A tryptophan on a β-strand is the most distinctive residue of this site on acylphosphatase from Nitrospirota, a surface formed by several strands and a neighbouring helix. The binder is a nanobody.

Target sequence: MPQIESIHIYVSGKVQGVGYRDFTQRRAADLQLKGYARNLADGRVEIEVEGERAKIEELVQSLRQGPPRSKVTAVDISWGPSSNRFHAFSIRS

Starting nanobody: QVQLAESGGGLVQPGGSLRLSCSASGGTFSRYNFGWYRQAPGKQRELVASIFHGDGGRTNYADSVKGRFTISRDNVEKRVYLEMNNLKPEDTAVYYCNANRFLRDYWGQGTQVTVSS

Folding the sequences together gives this model.
Amino acid sequence: MPQIESIHIYVSGKVQGVGYRDFTQRRAADLQLKGYARNLADGRVEIEVEGERAKIEELVQSLRQGPPRSKVTAVDISWGPSSNRFHAFSIRS
Amino acid sequence: QVQLAESGGGLVQPGGSLRLSCSASGGTFSRYNFGWYRQAPGKQRELVASIFHGDGGRTNYADSVKGRFTISRDNVEKRVYLEMNNLKPEDTAVYYCNANRFLRDYWGQGTQVTVSS
């Protein structure tokens, strides 16, 4: 059985107001990953996602590129214990 | 490239405490996230605690250890700690220090923790 892993992601750069959260939601859905994406007050996008490690790694590679209007300057990740608590990938405010 | 060495494991009675230490050398310590994993015989290795390099060192814990274990880091001494309190037989495992940056992982050799009366 594939093990469910959890990752916390912070994306820096020109990443708010450019469709970044919608881009993330679409990629996560395609990869059958669950979690959320939200804008932080400091200008970063915060993403928490659970799923198979290989699928999470694919998502992270897409996040480094981002949607066309974005300019990603950093992607910081922190693995965490999985709780299997998400039922979909959602956008939060 | 970072190299990790764990210490502080041993035999302890249920309800006891241990403090694991992980020394890190090579690389820039402050840029790494760290975690403690454990693996009991016949079980998959599991992440029990993690500490982020940024945002003041945000921590996360597995439900099975929350409230009993505390992860911390010392950027000056380049060490990571796991304080384990109220130990239970179920905590018996080899404990591994992990450093990660982006998608790359580095592992120590492990230290045995045995909780038995």
């Amino acid at each position: 059985m594939p093990q469910i892993e959890s990752i916390h992601i912070y994306v820096s750069g020109k990443v708010q107001g450019v469709g970044y959260r919608d881009f993330t939601q679409r990629r996560a859905a395609d990869l059958q990953l669950k979690g959320y994406a939200r804008n932080l007050a400091d200008g970063r996008v915060e993403i928490e996602v659970e799923g198979e490690r290989a699928k999470i790694e694919e998502l992270v590679q897409s996040l480094r590129q981002g949607p066309p209007r974005s300019k990603v300057t950093a992607v910081d990740i922190s693995w965490g214990p999985s709780s299997n608590r998400f039922h979909a990938f959602s956008i939060r405010s | 490239q970072v190299q990790l060495a764990e210490s502080g494991g041993g035999l302890v009675q249920p309800g006891g405490s241990l403090r694991l230490s992980c020394s890190a050398s090579g690389g820039t310590f402050s840029r790494y996230n760290f975690g403690w994993y454990r693996q009991a015989p016949g079980k998959q290795r599991e992440l029990v605690a993690s500490i982020f390099h940024g945002d003041g060192g945000r921590t996360n814990y597995a439900d099975s250890v929350k409230g009993r274990f505390t992860i911390s880091r010392d950027n000056v001494e380049k060490r990571v700690y796991l304080e384990m309190n109220n130990l239970k037989p179920e905590d018996t495992a080899v404990y591994y220090c992990n450093a990660n940056r982006f998608l790359r992982d580095y592992w120590g050799q492990g230290t045995q923790v045995t909780v038995s009366s």

Residues are numbered sequentially along each chain, without an antibody numbering scheme. Nothing here is measured in a laboratory: every structure is computed, and every effect is judged from the predicted interface. The tryptophan, Trp79, continues a target strand running through Val75, Asp76, Ile77 and Ser78, while the helix presents Arg53, Glu57, Val60 and Arg64. Each candidate is built from, and compared with, the best design so far, called the incumbent.

## Candidate 1: L103I

Predicted affinity for the target after L103I is reduced. In the incumbent, CDR3 Leu103 rests against the target's Glu57 and Ile77, spanning helix and strand. The candidate cannot be placed reliably. Isoleucine is equally hydrophobic but branches nearer the backbone, so shape is the likely problem.

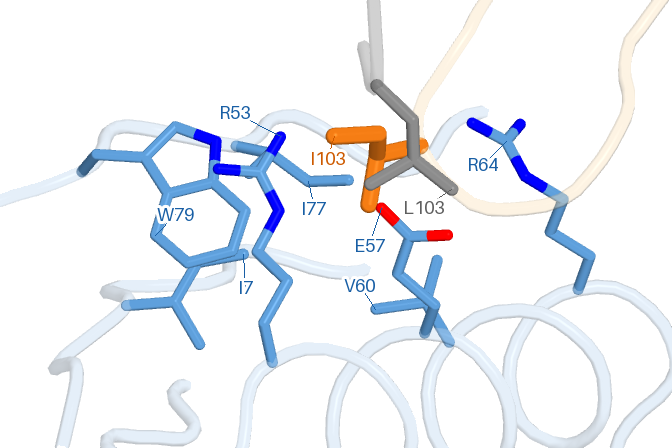
L103I near the target's Glu57, Val60 and Ile77, with the old side chain gray, the new one orange and target residues blue. The close-ups each come from a single predicted structure, whose polar contacts are dashed; only those that persist from model to model count as bonds in the text.

## Candidate 2: N33T

The short verdict on N33T is that predicted binding worsens. CDR1 Asn33 hydrogen-bonds to the backbone of target Ile77 and leans on Ser78. With threonine, the arrangement of the complex becomes uncertain. Its branched side chain may fit poorly so close to the strand.

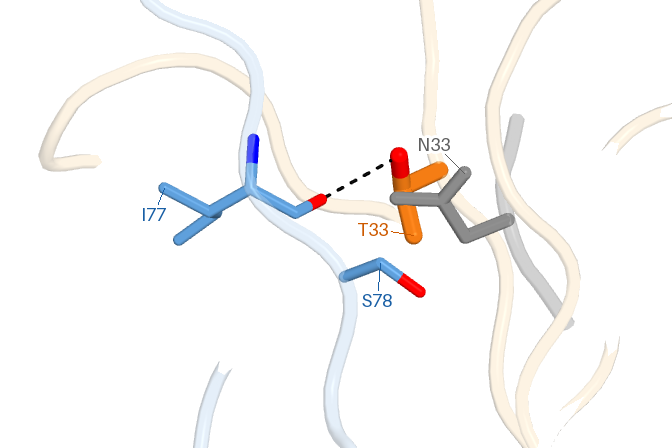
N33T beside the target's Ile77 and Ser78.

## Candidate 3: H53R and F102I

The variant carrying H53R and F102I shows a predicted affinity loss. CDR2 His53 only grazes the target's Asp76, whereas CDR3 Phe102 lies across Val60, Arg64 and Val75. No dependable complex emerges. Removing the ring is a plausible cause, but the two replacements cannot be separated.

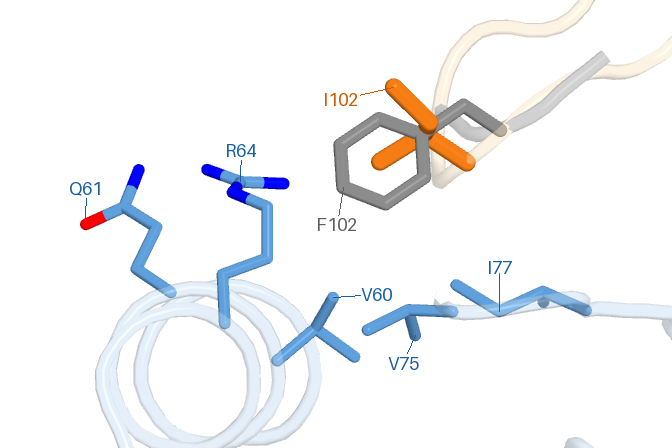
F102I with the target's Val60, Arg64 and Val75.

## Candidate 4: N100G

N100G probably impairs binding, according to the prediction. CDR3 Asn100 merely brushes the target's Ile77 and Trp79, which hardly explains why the candidate has no settled position. Glycine may make the loop too flexible.

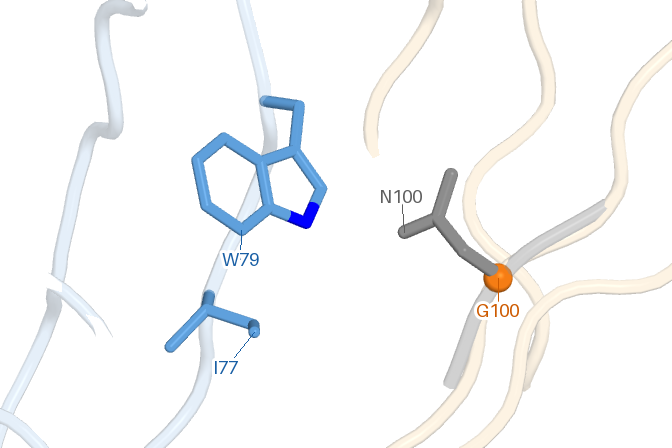
N100G, overlaid on the earlier pose, near the target's Ile77 and Trp79.

## Candidate 5: F52W

Once F52W is in the sequence, affinity is expected to be lower. CDR2 Phe52 sits against the target's Tyr10, Asp76 and Ser78. Tryptophan keeps the aromatic character, yet leaves the docking in doubt, suggesting too little room for a larger ring system.

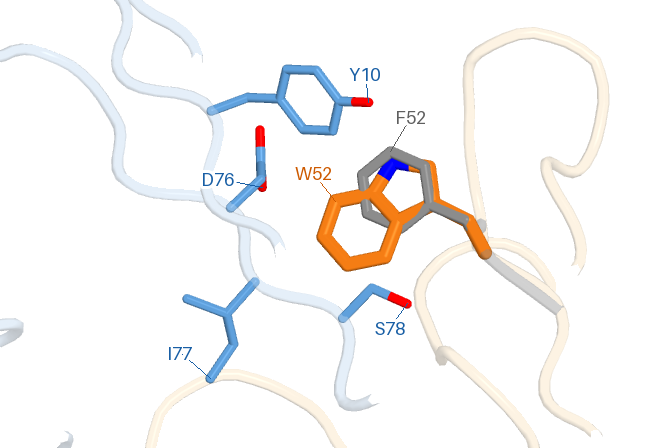
F52W, overlaid on the earlier pose, with the target's Tyr10, Asp76 and Ser78.

## Candidate 6: R58K

Compared with the incumbent, R58K produces looser modelled binding. CDR2 Arg58 hydrogen-bonds to the target's Tyr10, while the lysine variant has no trustworthy placement. Since the positive charge is retained, arginine's reach and flat guanidinium group may be what matter.

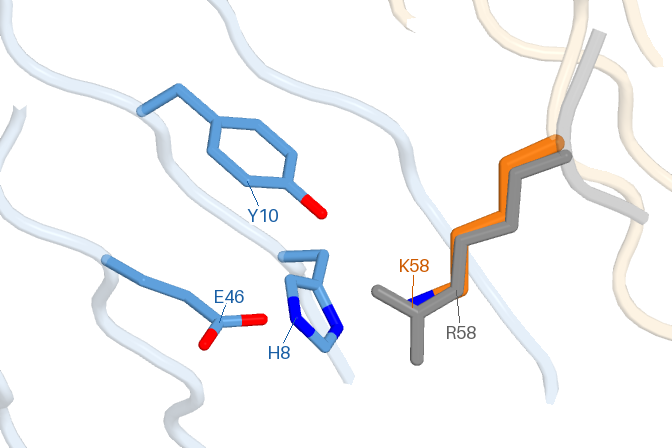
R58K near the target's His8, Tyr10 and Glu46.

## Candidate 7: D105N

Predicted affinity after D105N is reduced. CDR3 Asp105 forms a salt bridge with the target's Arg53. Asparagine is similar in size but neutral, and the complex becomes poorly defined, presumably because the charge pairing is gone.

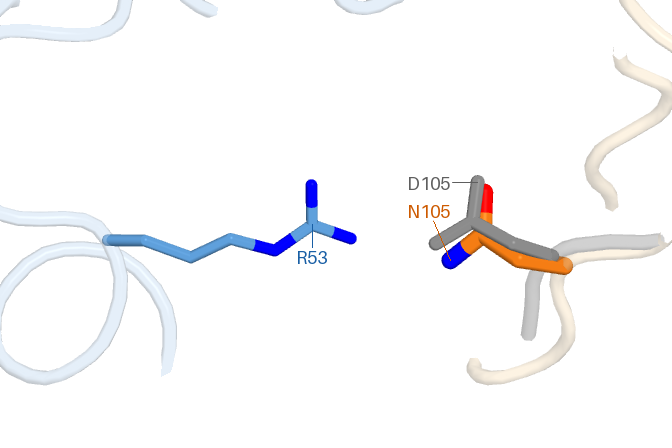
D105N, overlaid on the earlier pose, beside the target's Arg53.

## Candidate 8: D105E

For D105E, in short, the prediction is better binding. Glutamate keeps the salt bridge to target Arg53, and elsewhere the binder's His53 gains a hydrogen bond to target Asp76. The longer acid may let the nanobody settle more favorably without surrendering the charge pair. This candidate becomes the incumbent.

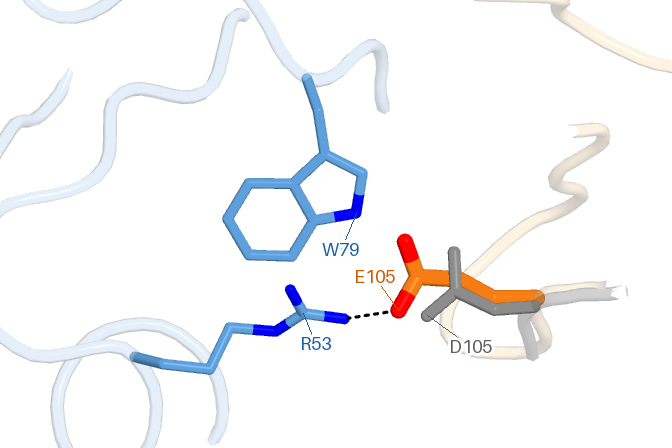
D105E with the target's Arg53 and Trp79.

## Candidate 9: S50F

Variant S50F brings a large predicted affinity loss. CDR2 Ser50 hydrogen-bonds to the backbone of target Trp79. Phenylalanine's side chain cannot make that bond and probably crowds the strand; no credible docking is found.

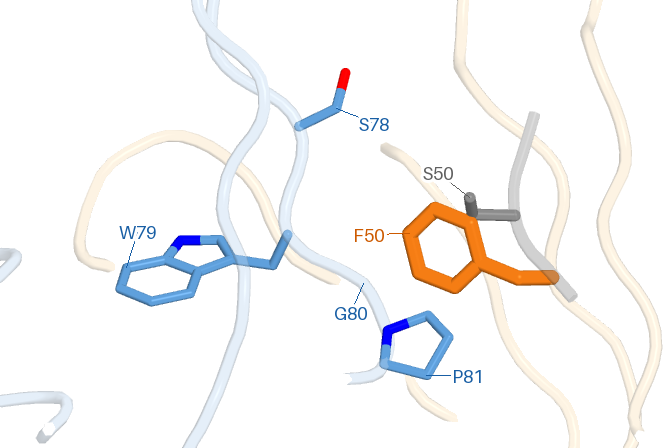
S50F near the target's Ser78, Trp79, Gly80 and Pro81.

## Candidate 10: D55G

D55G probably weakens binding in the model. CDR2 Asp55 makes a salt bridge with the target's Arg44. Glycine holds no lasting contact, and the nanobody adopts a different pose, which suggests that this charge pair helps fix its orientation.

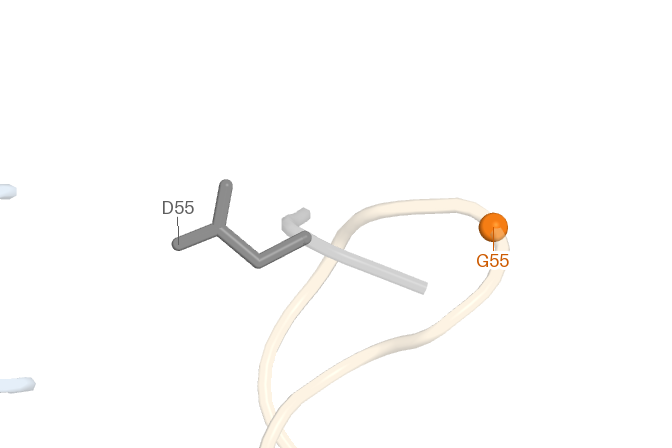
D55G, with the old binder overlaid on the new pose and no target residue near enough to draw.

## Candidate 11: F102L

With F102L in the sequence, expected affinity is much lower. The binder loses the ring that covers target Val60, Arg64 and Val75, and its placement becomes unreliable. Hydrophobicity alone seems insufficient: a flat aromatic face may be needed to fit both the valines and the arginine.

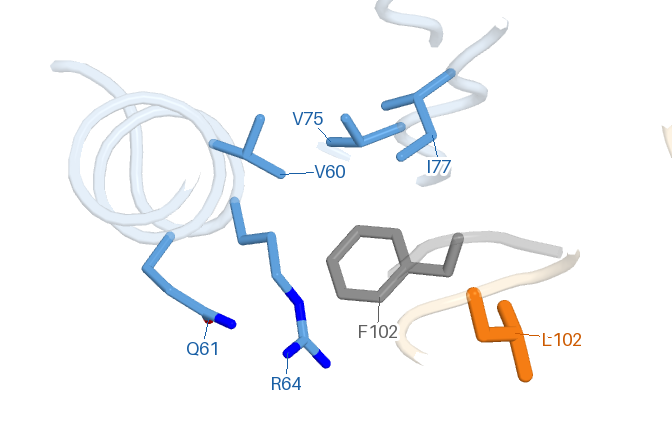
F102L, overlaid on the earlier pose, with the target's Val60, Arg64 and Val75.

## Candidate 12: Y32L and G54L

Relative to the incumbent, Y32L and G54L together produce tighter predicted binding. CDR1 position 32 makes no persistent target contact as either tyrosine or leucine. In CDR2, Gly54 also has none, but Leu54 lies against target Asp76. That added surface could explain the gain, although neither replacement is tested alone. Both are carried forward.

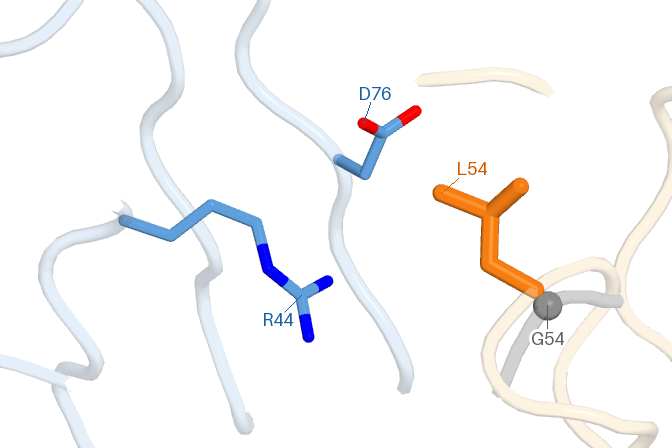
G54L near the target's Arg44 and Asp76.

## Candidate 13: R58Y

Computed affinity after R58Y is sharply reduced. The incumbent's Arg58 both hydrogen-bonds to and lies along target Tyr10. Tyrosine offers a ring and a hydroxyl, yet yields no convincing complex. As with lysine, the inference is that arginine's combination of length, flatness and hydrogen-bond donors is hard to reproduce.

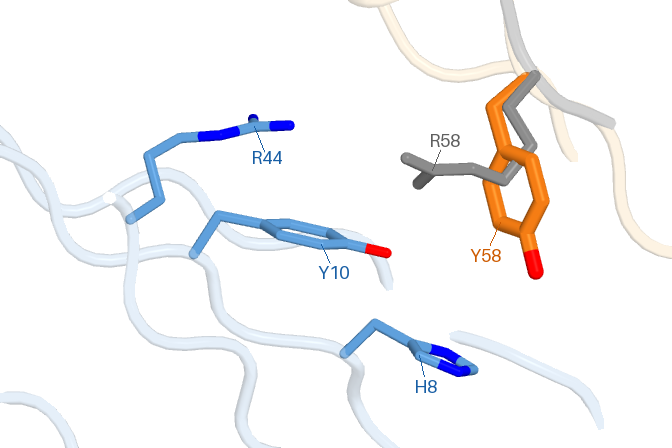
R58Y, overlaid on the earlier pose, with the target's His8, Tyr10 and Arg44.

## Candidate 14: N100K

The brief verdict on N100K is much worse predicted binding. The binder's Asn100 has only glancing contact with target Ile77 and Trp79, and the lysine variant cannot be positioned with any assurance. A long, charged side chain may be ill suited to those nonpolar neighbours. Since glycine also loses, asparagine may additionally support the loop's shape.

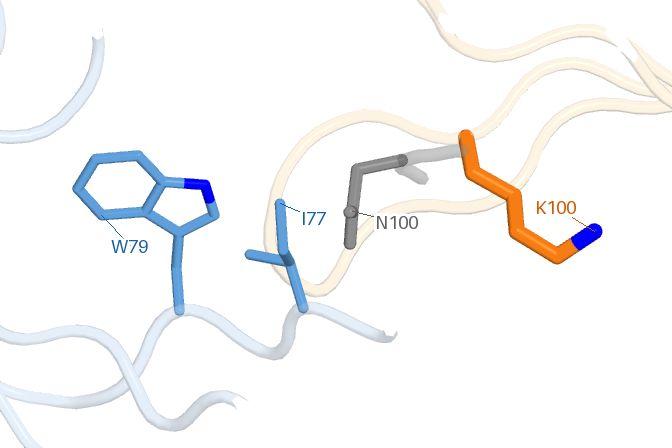
N100K beside the target's Ile77 and Trp79.

## Candidate 15: F102S

Variant F102S gives a predicted affinity loss. The binder's Ser102 hydrogen-bonds to target Arg64, but this apparently cannot repay the ring's coverage of Val60, Arg64 and Val75. The setback is milder than with leucine, perhaps because of that bond, and Phe102 stays.

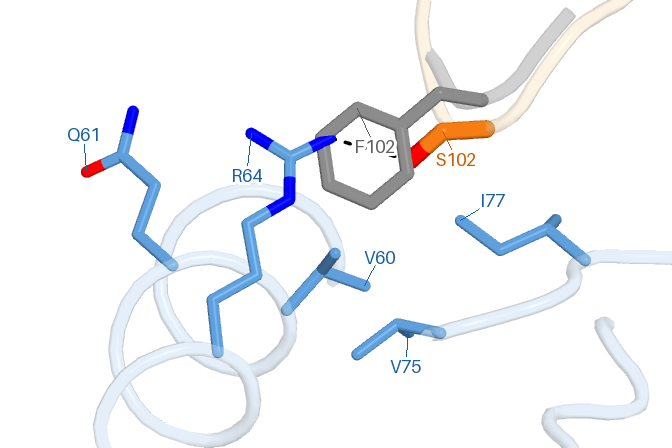
F102S with the target's Val60, Arg64 and Val75.

## Candidate 16: N33S

N33S probably improves binding, and the predicted gain is large. The binder gives up Asn33's hydrogen bond to the backbone of target Ile77, which serine touches only lightly, but its Phe52 now reaches Ile77. A small, unbranched residue may allow a closer fit that threonine's extra methyl hinders, although threonine was tried in an earlier incumbent. Ser33 is retained.

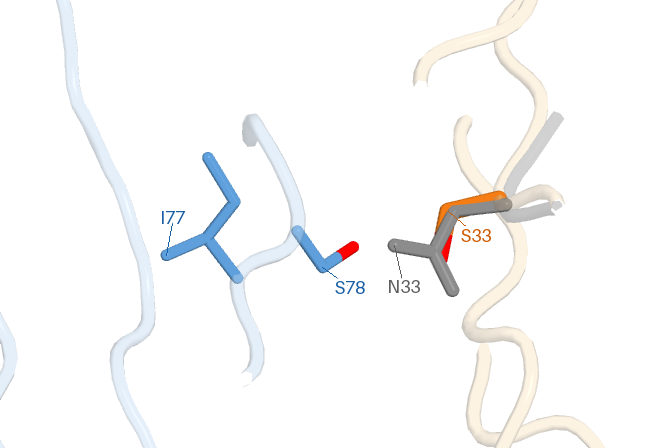
N33S beside the target's Ile77 and Ser78.

## The final design and the site's preferences

The best design carries Y32L, N33S, G54L and D105E. Its interface is confidently modelled, and its predicted binding is far better than that of the starting nanobody.

Final sequence: QVQLAESGGGLVQPGGSLRLSCSASGGTFSRLSFGWYRQAPGKQRELVASIFHLDGGRTNYADSVKGRFTISRDNVEKRVYLEMNNLKPEDTAVYYCNANRFLREYWGQGTQVTVSS

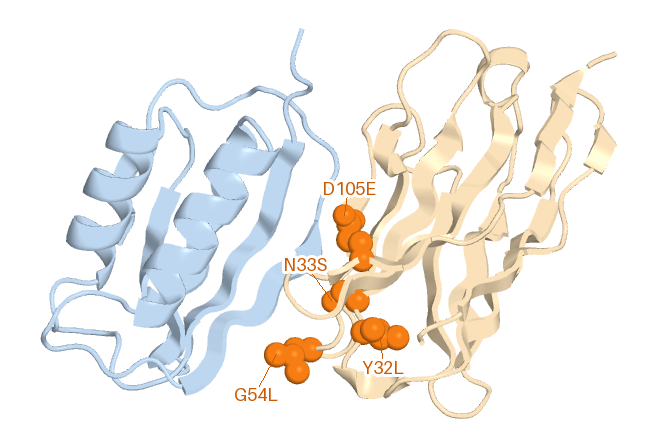
The whole final complex, with the target pale blue, the binder pale orange and side chains that differ from the start as orange spheres.

The predictions favor closely fitted nonpolar side chains in the binder: Phe102 over the target's Val60, Arg64 and Val75, Leu103 against Glu57, Val60 and Ile77, and Phe52 across Tyr10 and the strand from Asp76 to Ser78. They favor acids facing target arginines, with Asp55 at Arg44 and, at Arg53, glutamate rather than aspartate in position 105. The binder's Arg58 is preferred at Tyr10 despite the like charge of target Arg44 nearby.

Along the target strand, the models favor small serines at binder positions 33 and 50, the latter bonding to the Trp79 backbone, with Asn100 left in place. His53 and Leu54 meet target Asp76, though their individual contributions are not isolated. The same holds for the framework contacts, where Leu47 and Ala62 meet the target's Trp79 to Pro81 segment and Gln44 and Arg45 meet its Gln3.

The predictions disfavor removing either acid, giving up the ring at 102, branching near the backbone at 33 or 103, adding bulk at 50 or 52, and placing glycine or lysine at 100 or lysine or tyrosine at 58.